# Changing a nanobody against a Campylobacterales Nudix hydrolase domain-containing protein

Target, a Nudix hydrolase domain-containing protein from Campylobacterales: MASLVKAYGIVPYYVKGDDIKILLCKSVASKDRWGCLKGTKTRNETAYECAKREFFEESSISVDVALFEEYFEQLNDDKDVGVWLVNFKNIENIEKYFINDTLKEQYLSWENSKVKFFSLNNLPKIKKKQQDLINEIKDFLKSKNLHH

Starting nanobody, numbered sequentially rather than by an antibody scheme: QVQLVESGGGSVQAGGSLRLSCAASGYTSSITSLGWFRQAPGKEREGVAALNIRKGRTYYADSVKGRFTVSLDNAKNTVYLQMNSLKPEDTALYYCAARDIVLDPNGKPVIETYWGQGTQVTVSA

Backbone model:
Amino acid sequence: MASLVKAYGIVPYYVKGDDIKILLCKSVASKDRWGCLKGTKTRNETAYECAKREFFEESSISVDVALFEEYFEQLNDDKDVGVWLVNFKNIENIEKYFINDTLKEQYLSWENSKVKFFSLNNLPKIKKKQQDLINEIKDFLKSKNLHH
Amino acid sequence: QVQLVESGGGSVQAGGSLRLSCAASGYTSSITSLGWFRQAPGKEREGVAALNIRKGRTYYADSVKGRFTVSLDNAKNTVYLQMNSLKPEDTALYYCAARDIVLDPNGKPVIETYWGQGTQVTVSA
Repeated sequence: MASLVKAYGIVPYYVKGDDIKILLCKSVASKDRWGCLKGTKTRNETAYECAKREFFEESSISVDVALFEEYFEQLNDDKDVGVWLVNFKNIENIEKYFINDTLKEQYLSWENSKVKFFSLNNLPKIKKKQQDLINEIKDFLKSKNLHH
Repeated sequence: QVQLVESGGGSVQAGGSLRLSCAASGYTSSITSLGWFRQAPGKEREGVAALNIRKGRTYYADSVKGRFTVSLDNAKNTVYLQMNSLKPEDTALYYCAARDIVLDPNGKPVIETYWGQGTQVTVSA
């Protein structure tokens, strides 16, 4: 029986006009690649609880699991990554956490150097083990046409 | 609440070493990270080194990598910053900080940051 490391997280998005933006982080250890806010699941929690906990620890934002939407994953040799989309349009007072689409420093976990929303049309360099995952999310959000 | 007390600051010539200590007391079981920040006169406070306790990971600013080491003594609830090969640019007021999960008055979890009073490090040419 193979032991597999699993990490879970949340990818927040919002729509502004014709633009769709997703929230990504750049860790202190990474020089130029961005990824999802996520972390390794512990034995005593569900995947949903892990995603919520990791997102809270990294952003200071608590997201009700009831707001989790579509699930996406990328299977890798050493660690699988799974994330849920969350529409931040429906979260009251979310703007207090951000300035210019960037998480304010006071809410930022010290393992990350920056947490920021990016337009799907101008995504940064993505960590290789999450590139396919982010591509699927981009295609899904664009095809869903969430704004009418 | 968490109280943080720094010690070990002082004056040293360039190339020297210092070890800073930060003793954490109070309700420490919910602390998620401990870290060191510094602020030179006229500059913004910047992160120097941090330890995520739950994950067991350490993080360093590029300007101090290879020279500074953060560590934790769980038995003493004390985080250390070993500073080697010190440069005049390292002169600053050094703060210990902790990220802690606390309950607001409504019983909901929030993350709070607690700061020490700081300890001065002065590196002469």

All structures and binding outcomes here are computational predictions, and none has been measured.

## G35P/Y59W

The binder's G35, in CDR1, grazes target W110, while its Y59, in CDR2, rests against target V28 and E111. With proline and tryptophan in their places, the variant ranks far worse than the starting design.

The nanobody has no reliably predicted position on the target. Proline may distort the backbone, or tryptophan may be too large for the tyrosine's space, but the pair does not tell us which.

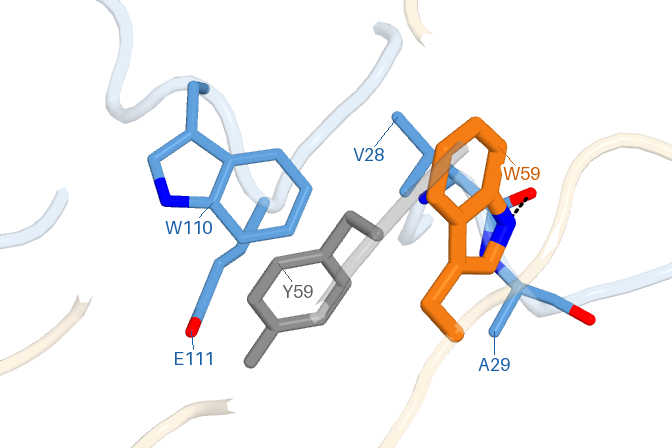
Y59W is shown with target V28, A29, W110 and E111, with the old side chain in gray, the new one in orange and target residues in blue. These views use one predicted model apiece and draw its polar contacts as dashes; the discussion ignores those that don't recur across predictions.

## S30G/L34Y

Both changes fall in CDR1, where S30 makes no consistent contact with the target and L34 only brushes target W110. The variant scores about level with the starting design, which is kept.

Glycine and tyrosine leave those contacts as they were, so the interface seems to gain or lose little.

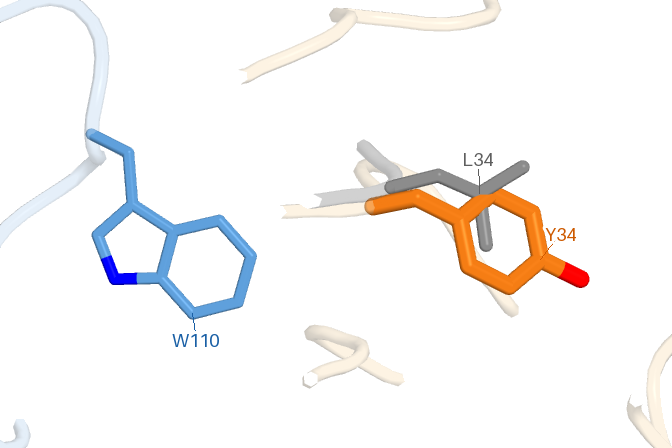
L34Y is shown with target W110.

## L34K

The same binder leucine, marginally in touch with target W110, now becomes lysine. This is a poorer predicted binder than the starting design.

Lysine also just reaches W110, and binder R54 gains contact with target E57, neither of which explains the decline. This position usually faces a nanobody's core, which could accommodate leucine or tyrosine more readily than a charge.

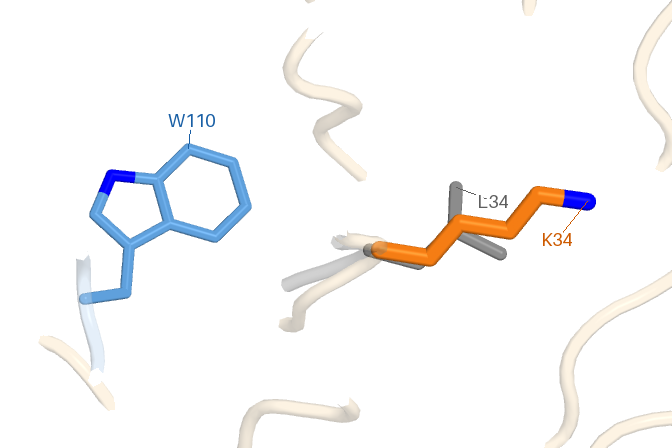
L34K is shown with target W110.

## S33A/R99E

Binder S33, in CDR1, lies against target W110. R99, in CDR3, hydrogen-bonds to the backbone of target E57 and leans on S109 and W110. The variant scores far below the starting design.

No dependable binding arrangement emerges. Glutamate cannot donate arginine's hydrogen bond and brings negative charge toward an acidic surface, making R99E a plausible culprit, though S33A may contribute.

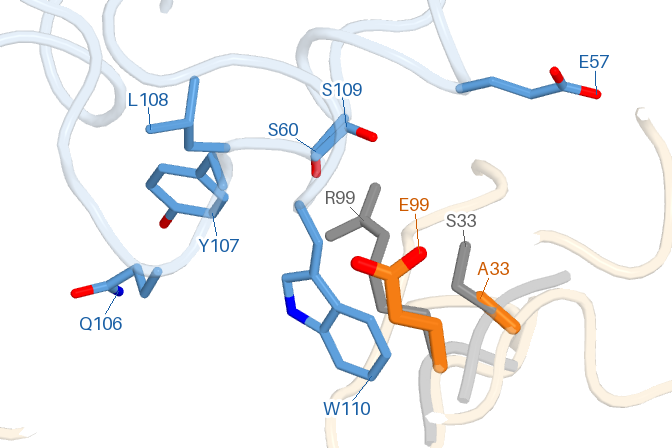
R99E and S33A are shown with target E57, S60, Q106, Y107, L108, S109 and W110.

## T32L/N106L

Neither the binder's T32 in CDR1 nor its N106 in CDR3 keeps a regular contact with the target. With leucine at both, the variant ranks better and becomes the best design so far.

L32 now lies against target E57, as does binder R54, while L106 stays clear of the target. Glutamate has a hydrocarbon stem that leucine can cover. That points toward T32L, although the changes are not tested apart.

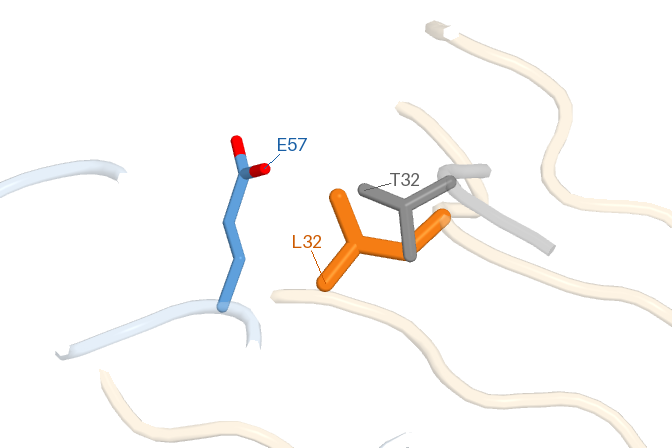
T32L is shown with target E57.

## N52I

In CDR2, binder N52 hydrogen-bonds to target E111 in the starting design but only skims it in the best design so far. Isoleucine here gives a better predicted binder, and the change is carried forward.

I52 settles against E111. Binder R99 adds a hydrogen bond to the backbone of target Y107 and binder T113 meets W110, while R54 loses its close fit against E57. Nonpolar contact with the glutamate's stem probably offers more than a polar group that is no longer well paired.

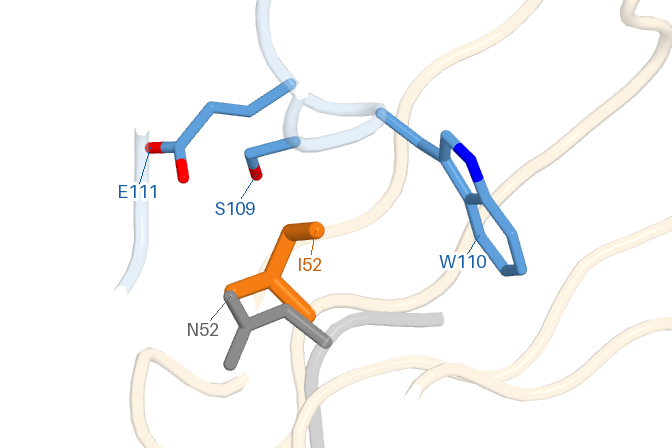
N52I is shown with target S109, W110 and E111.

## G35L/A97Y

These changes enlarge two small binder residues beside target W110: G35, which grazes it, and A97 in CDR3, which sits against it. The variant ranks far worse than the best design so far.

The prediction finds no convincing placement for the nanobody. Small residues probably leave room for the tryptophan ring, and either replacement could fill that space.

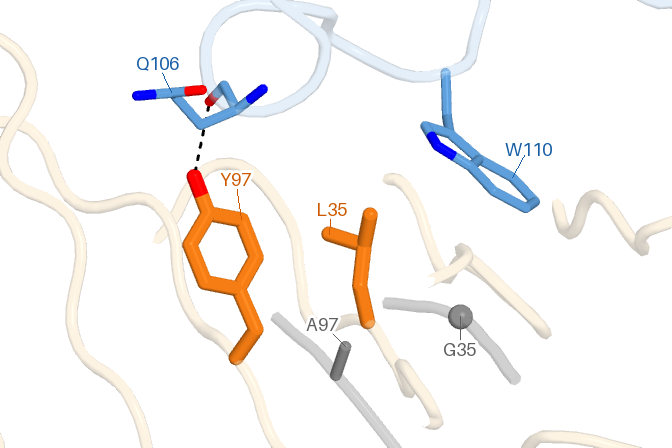
A97Y and G35L are shown with target Q106 and W110.

## I52Y/R54Q

Binder I52 rests on target E111. Its CDR2 neighbor R54 forms salt bridges with target E54 and E57, despite lying near the positively charged R53. This variant scores far below the best design so far.

Y52 contacts target W110 and E111 and hydrogen-bonds to their backbones and to S109, but Q54 loses hold of the target. Also gone are binder K55's salt bridge to E58, R99's bond to Y107 and T113's contact with W110. The new hydrogen bonds apparently cannot offset these losses, which may stem from the missing charge, the tyrosine's bulk or both.

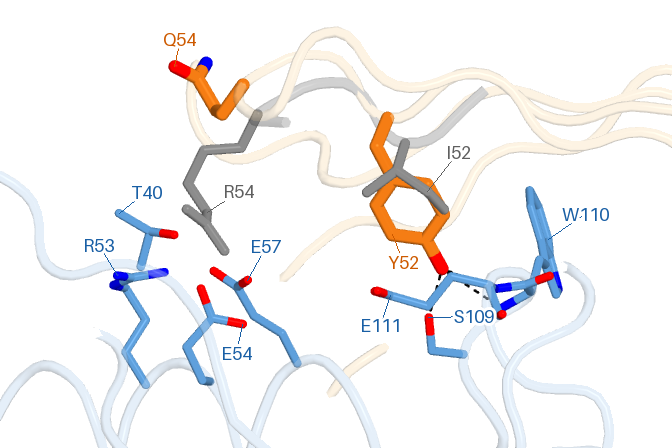
I52Y and R54Q are shown with target T40, R53, E54, E57, S109, W110 and E111.

## Y59K/A97V

Binder Y59 now spans target V28, A29 and E111, and A97 adjoins target W110. Changing them to lysine and valine makes a far poorer predicted binder than the best design so far.

The modelled complex is too uncertain to read contacts from. Lysine lacks tyrosine's broad ring, and even valine may crowd W110, so either could be responsible.

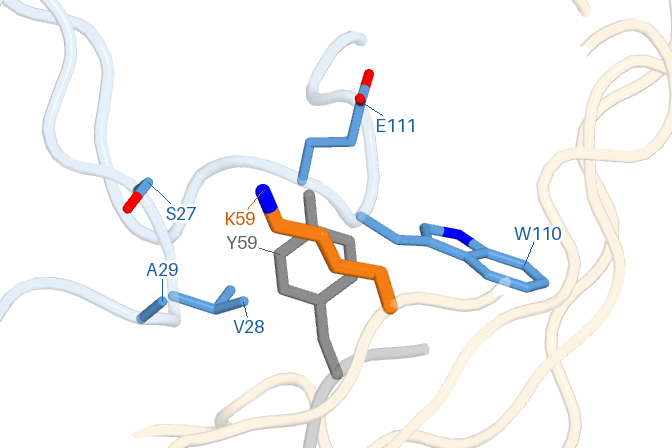
Y59K is shown with target S27, V28, A29, W110 and E111.

## S33Q/I52T

Polar replacements go in at binder S33, which touches target W110, and I52, which covers target E111. The variant ranks about the same as the best design so far and is not adopted.

Q33 keeps the W110 contact and hydrogen-bonds to its backbone and to target S109. T52, however, hardly reaches E111. Binder K55 loses its salt bridges to E58 and E111, and R99 its bond to Y107. Gains and losses may roughly cancel.

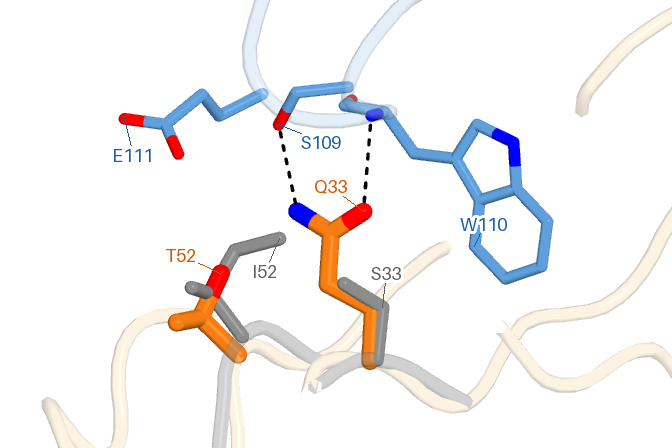
S33Q and I52T are shown with target S109, W110 and E111.

## P109E/T113I

In the binder's CDR3, P109 has a glancing contact with target F56, and T113 sits against target W110. The variant scores above the best design so far and takes its place.

Binder E109 remains peripheral to F56, whereas I113 contacts both target Q106 and W110. R99's bond to the Y107 backbone disappears. A larger nonpolar surface beside the tryptophan is the likelier source of the gain, though P109E cannot be excluded.

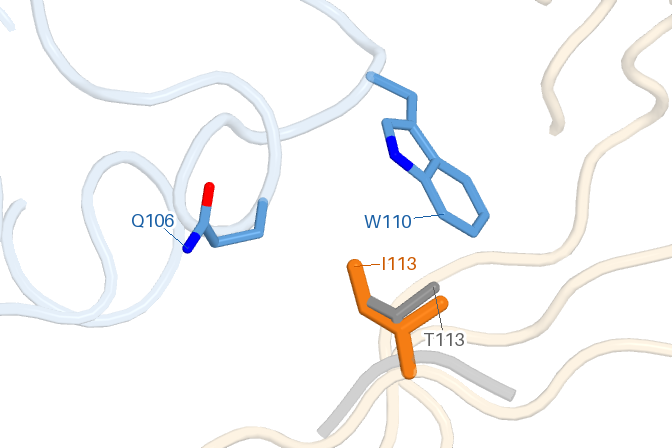
T113I is shown with target Q106 and W110.

## L32F

Binder L32, lying along target E57, is exchanged for an aromatic residue. The result ranks worse than the best design so far.

F32 still meets E57, and binder R99 regains its bond to Y107, but S33 loses contact with target W110 and I113 with target Q106. The bulkier ring may shift the nanobody enough to loosen its fit elsewhere.

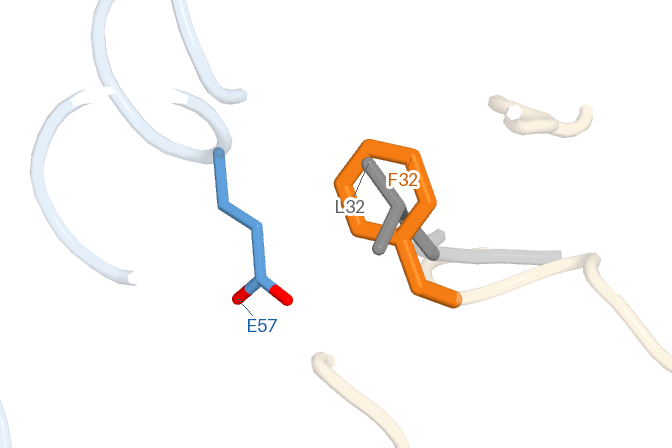
L32F is shown with target E57.

## I113D

Aspartate replaces the binder isoleucine that contacts target Q106 and W110. This variant is a poorer predicted binder than the best design so far.

D113 makes only faint contact with either. Binder R99 rearranges, leaving target E57 and S109 and hydrogen-bonding to the backbones of Q106 and L108. A short, charged side chain probably covers the tryptophan poorly and may draw the arginine away, which supports a nonpolar preference here.

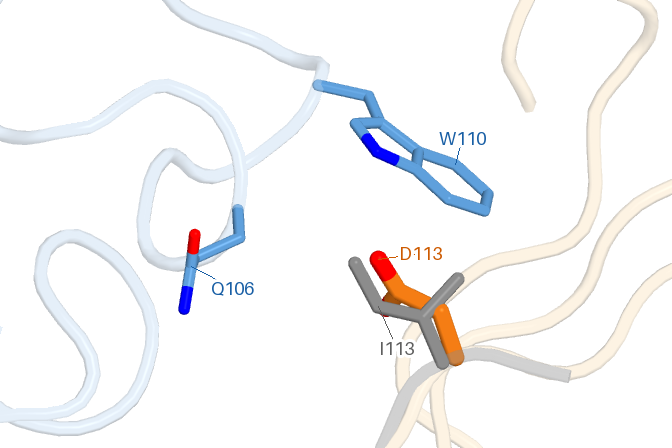
I113D is shown with target Q106 and W110.

## K55Q/Y59K

In CDR2, binder K55 forms salt bridges with target E54, E58 and E111, while Y59 covers target V28, A29 and E111. The variant ranks far worse than the best design so far.

Q55 retains just a light touch on E111, and K59 contacts only V28. Binder I52 picks up target W110 as A97 loses it. Removing both the charge pairing and the aromatic surface likely causes the drop, and a lysine at 59 does not appear to substitute for one at 55.

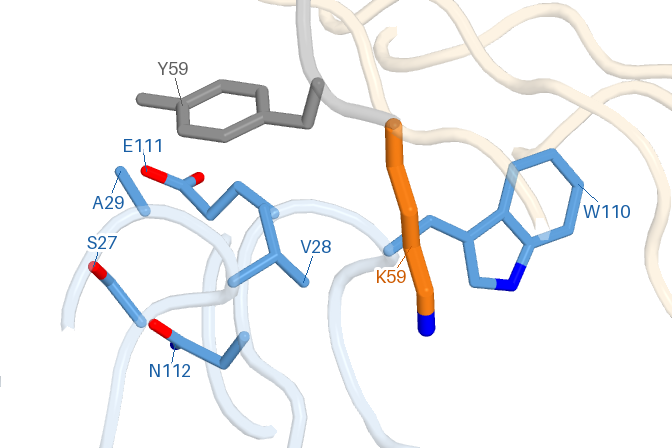
Y59K is shown with target S27, V28, A29, W110, E111 and N112.

## R99P

At this stage binder R99 hydrogen-bonds to target S60 and the E57 backbone, and lies against S109 and W110. With proline there, the variant scores far below the best design so far.

P99 keeps only the W110 contact. Binder S33 separates from W110 and I113 from Q106, although K55 fits closer against E111. This single change shows that the position matters. Like the glutamate tried earlier, proline lacks arginine's reach, positive charge and hydrogen-bond donors, and it may also bend CDR3.

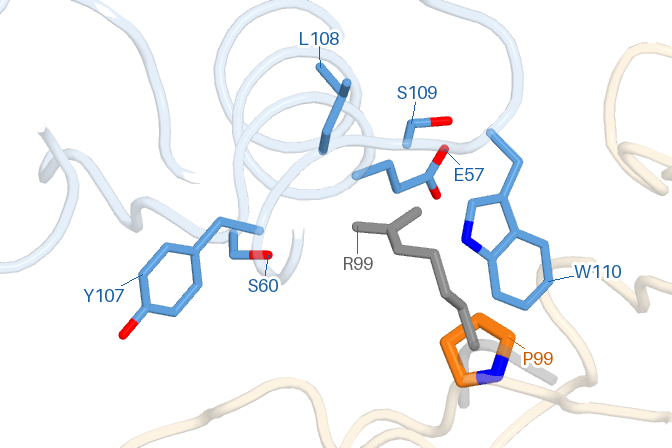
R99P is shown with target E57, S60, Y107, L108, S109 and W110.

## V110I

Binder V110, in CDR3, just brushes target F56. Isoleucine ranks about level with the best design so far, so valine stays.

The contact remains marginal, suggesting that the extra carbon finds little to cover.

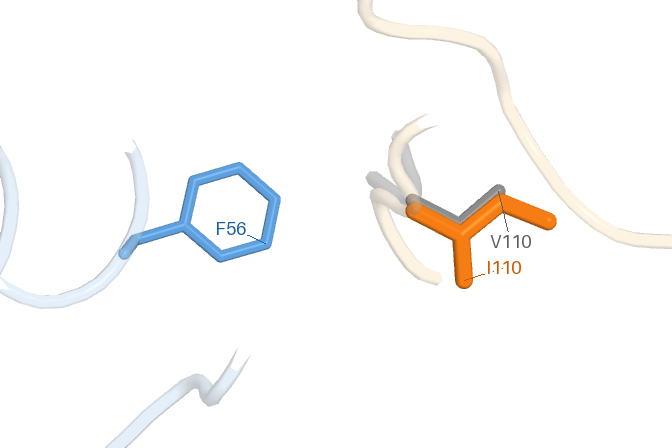
V110I is shown with target F56.

## The overall best design

The best design carries T32L/N52I/N106L/P109E/T113I. It is a far better predicted binder than the starting nanobody, and its interface is modelled with confidence.

Final sequence: QVQLVESGGGSVQAGGSLRLSCAASGYTSSILSLGWFRQAPGKEREGVAALIIRKGRTYYADSVKGRFTVSLDNAKNTVYLQMNSLKPEDTALYYCAARDIVLDPLGKEVIEIYWGQGTQVTVSA

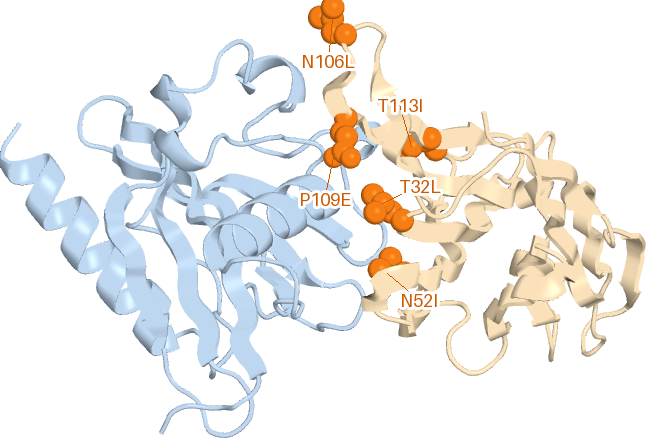
The whole final complex is shown with the target in pale blue, the binder in pale orange and the side chains that differ from the start as orange spheres.

## What this target wants from a binder

The predictions favor a close fit around target W110, supplied by binder S33, F37, A50, A97, R99 and I113. Keeping G35 and A97 small looks safest, although they were only changed in pairs. At 113, isoleucine is preferred to aspartate.

Against the target's glutamates E54, E57, E58 and E111, the predictions favor positive charge from binder R54 and K55, together with R99 and its hydrogen bonds to S60 and the E57 backbone. The evidence is most direct for position 99. Acidic residues also offer nonpolar surface, suiting leucine at binder position 32 against E57 and isoleucine at 52 against E111.

Binder Y59 provides a ring over target V28, A29 and E111, and every variant replacing it ranks far worse, always alongside another change. Binder I101 and I111 cover target F56, but no alternatives were tried.

The predictions argue against crowding W110, removing the binder's positive charges, placing a charge at 34 or 113, or enlarging 32 to phenylalanine. They favor medium-sized aliphatic additions that preserve the existing salt bridges over new hydrogen bonds gained at those bridges' expense.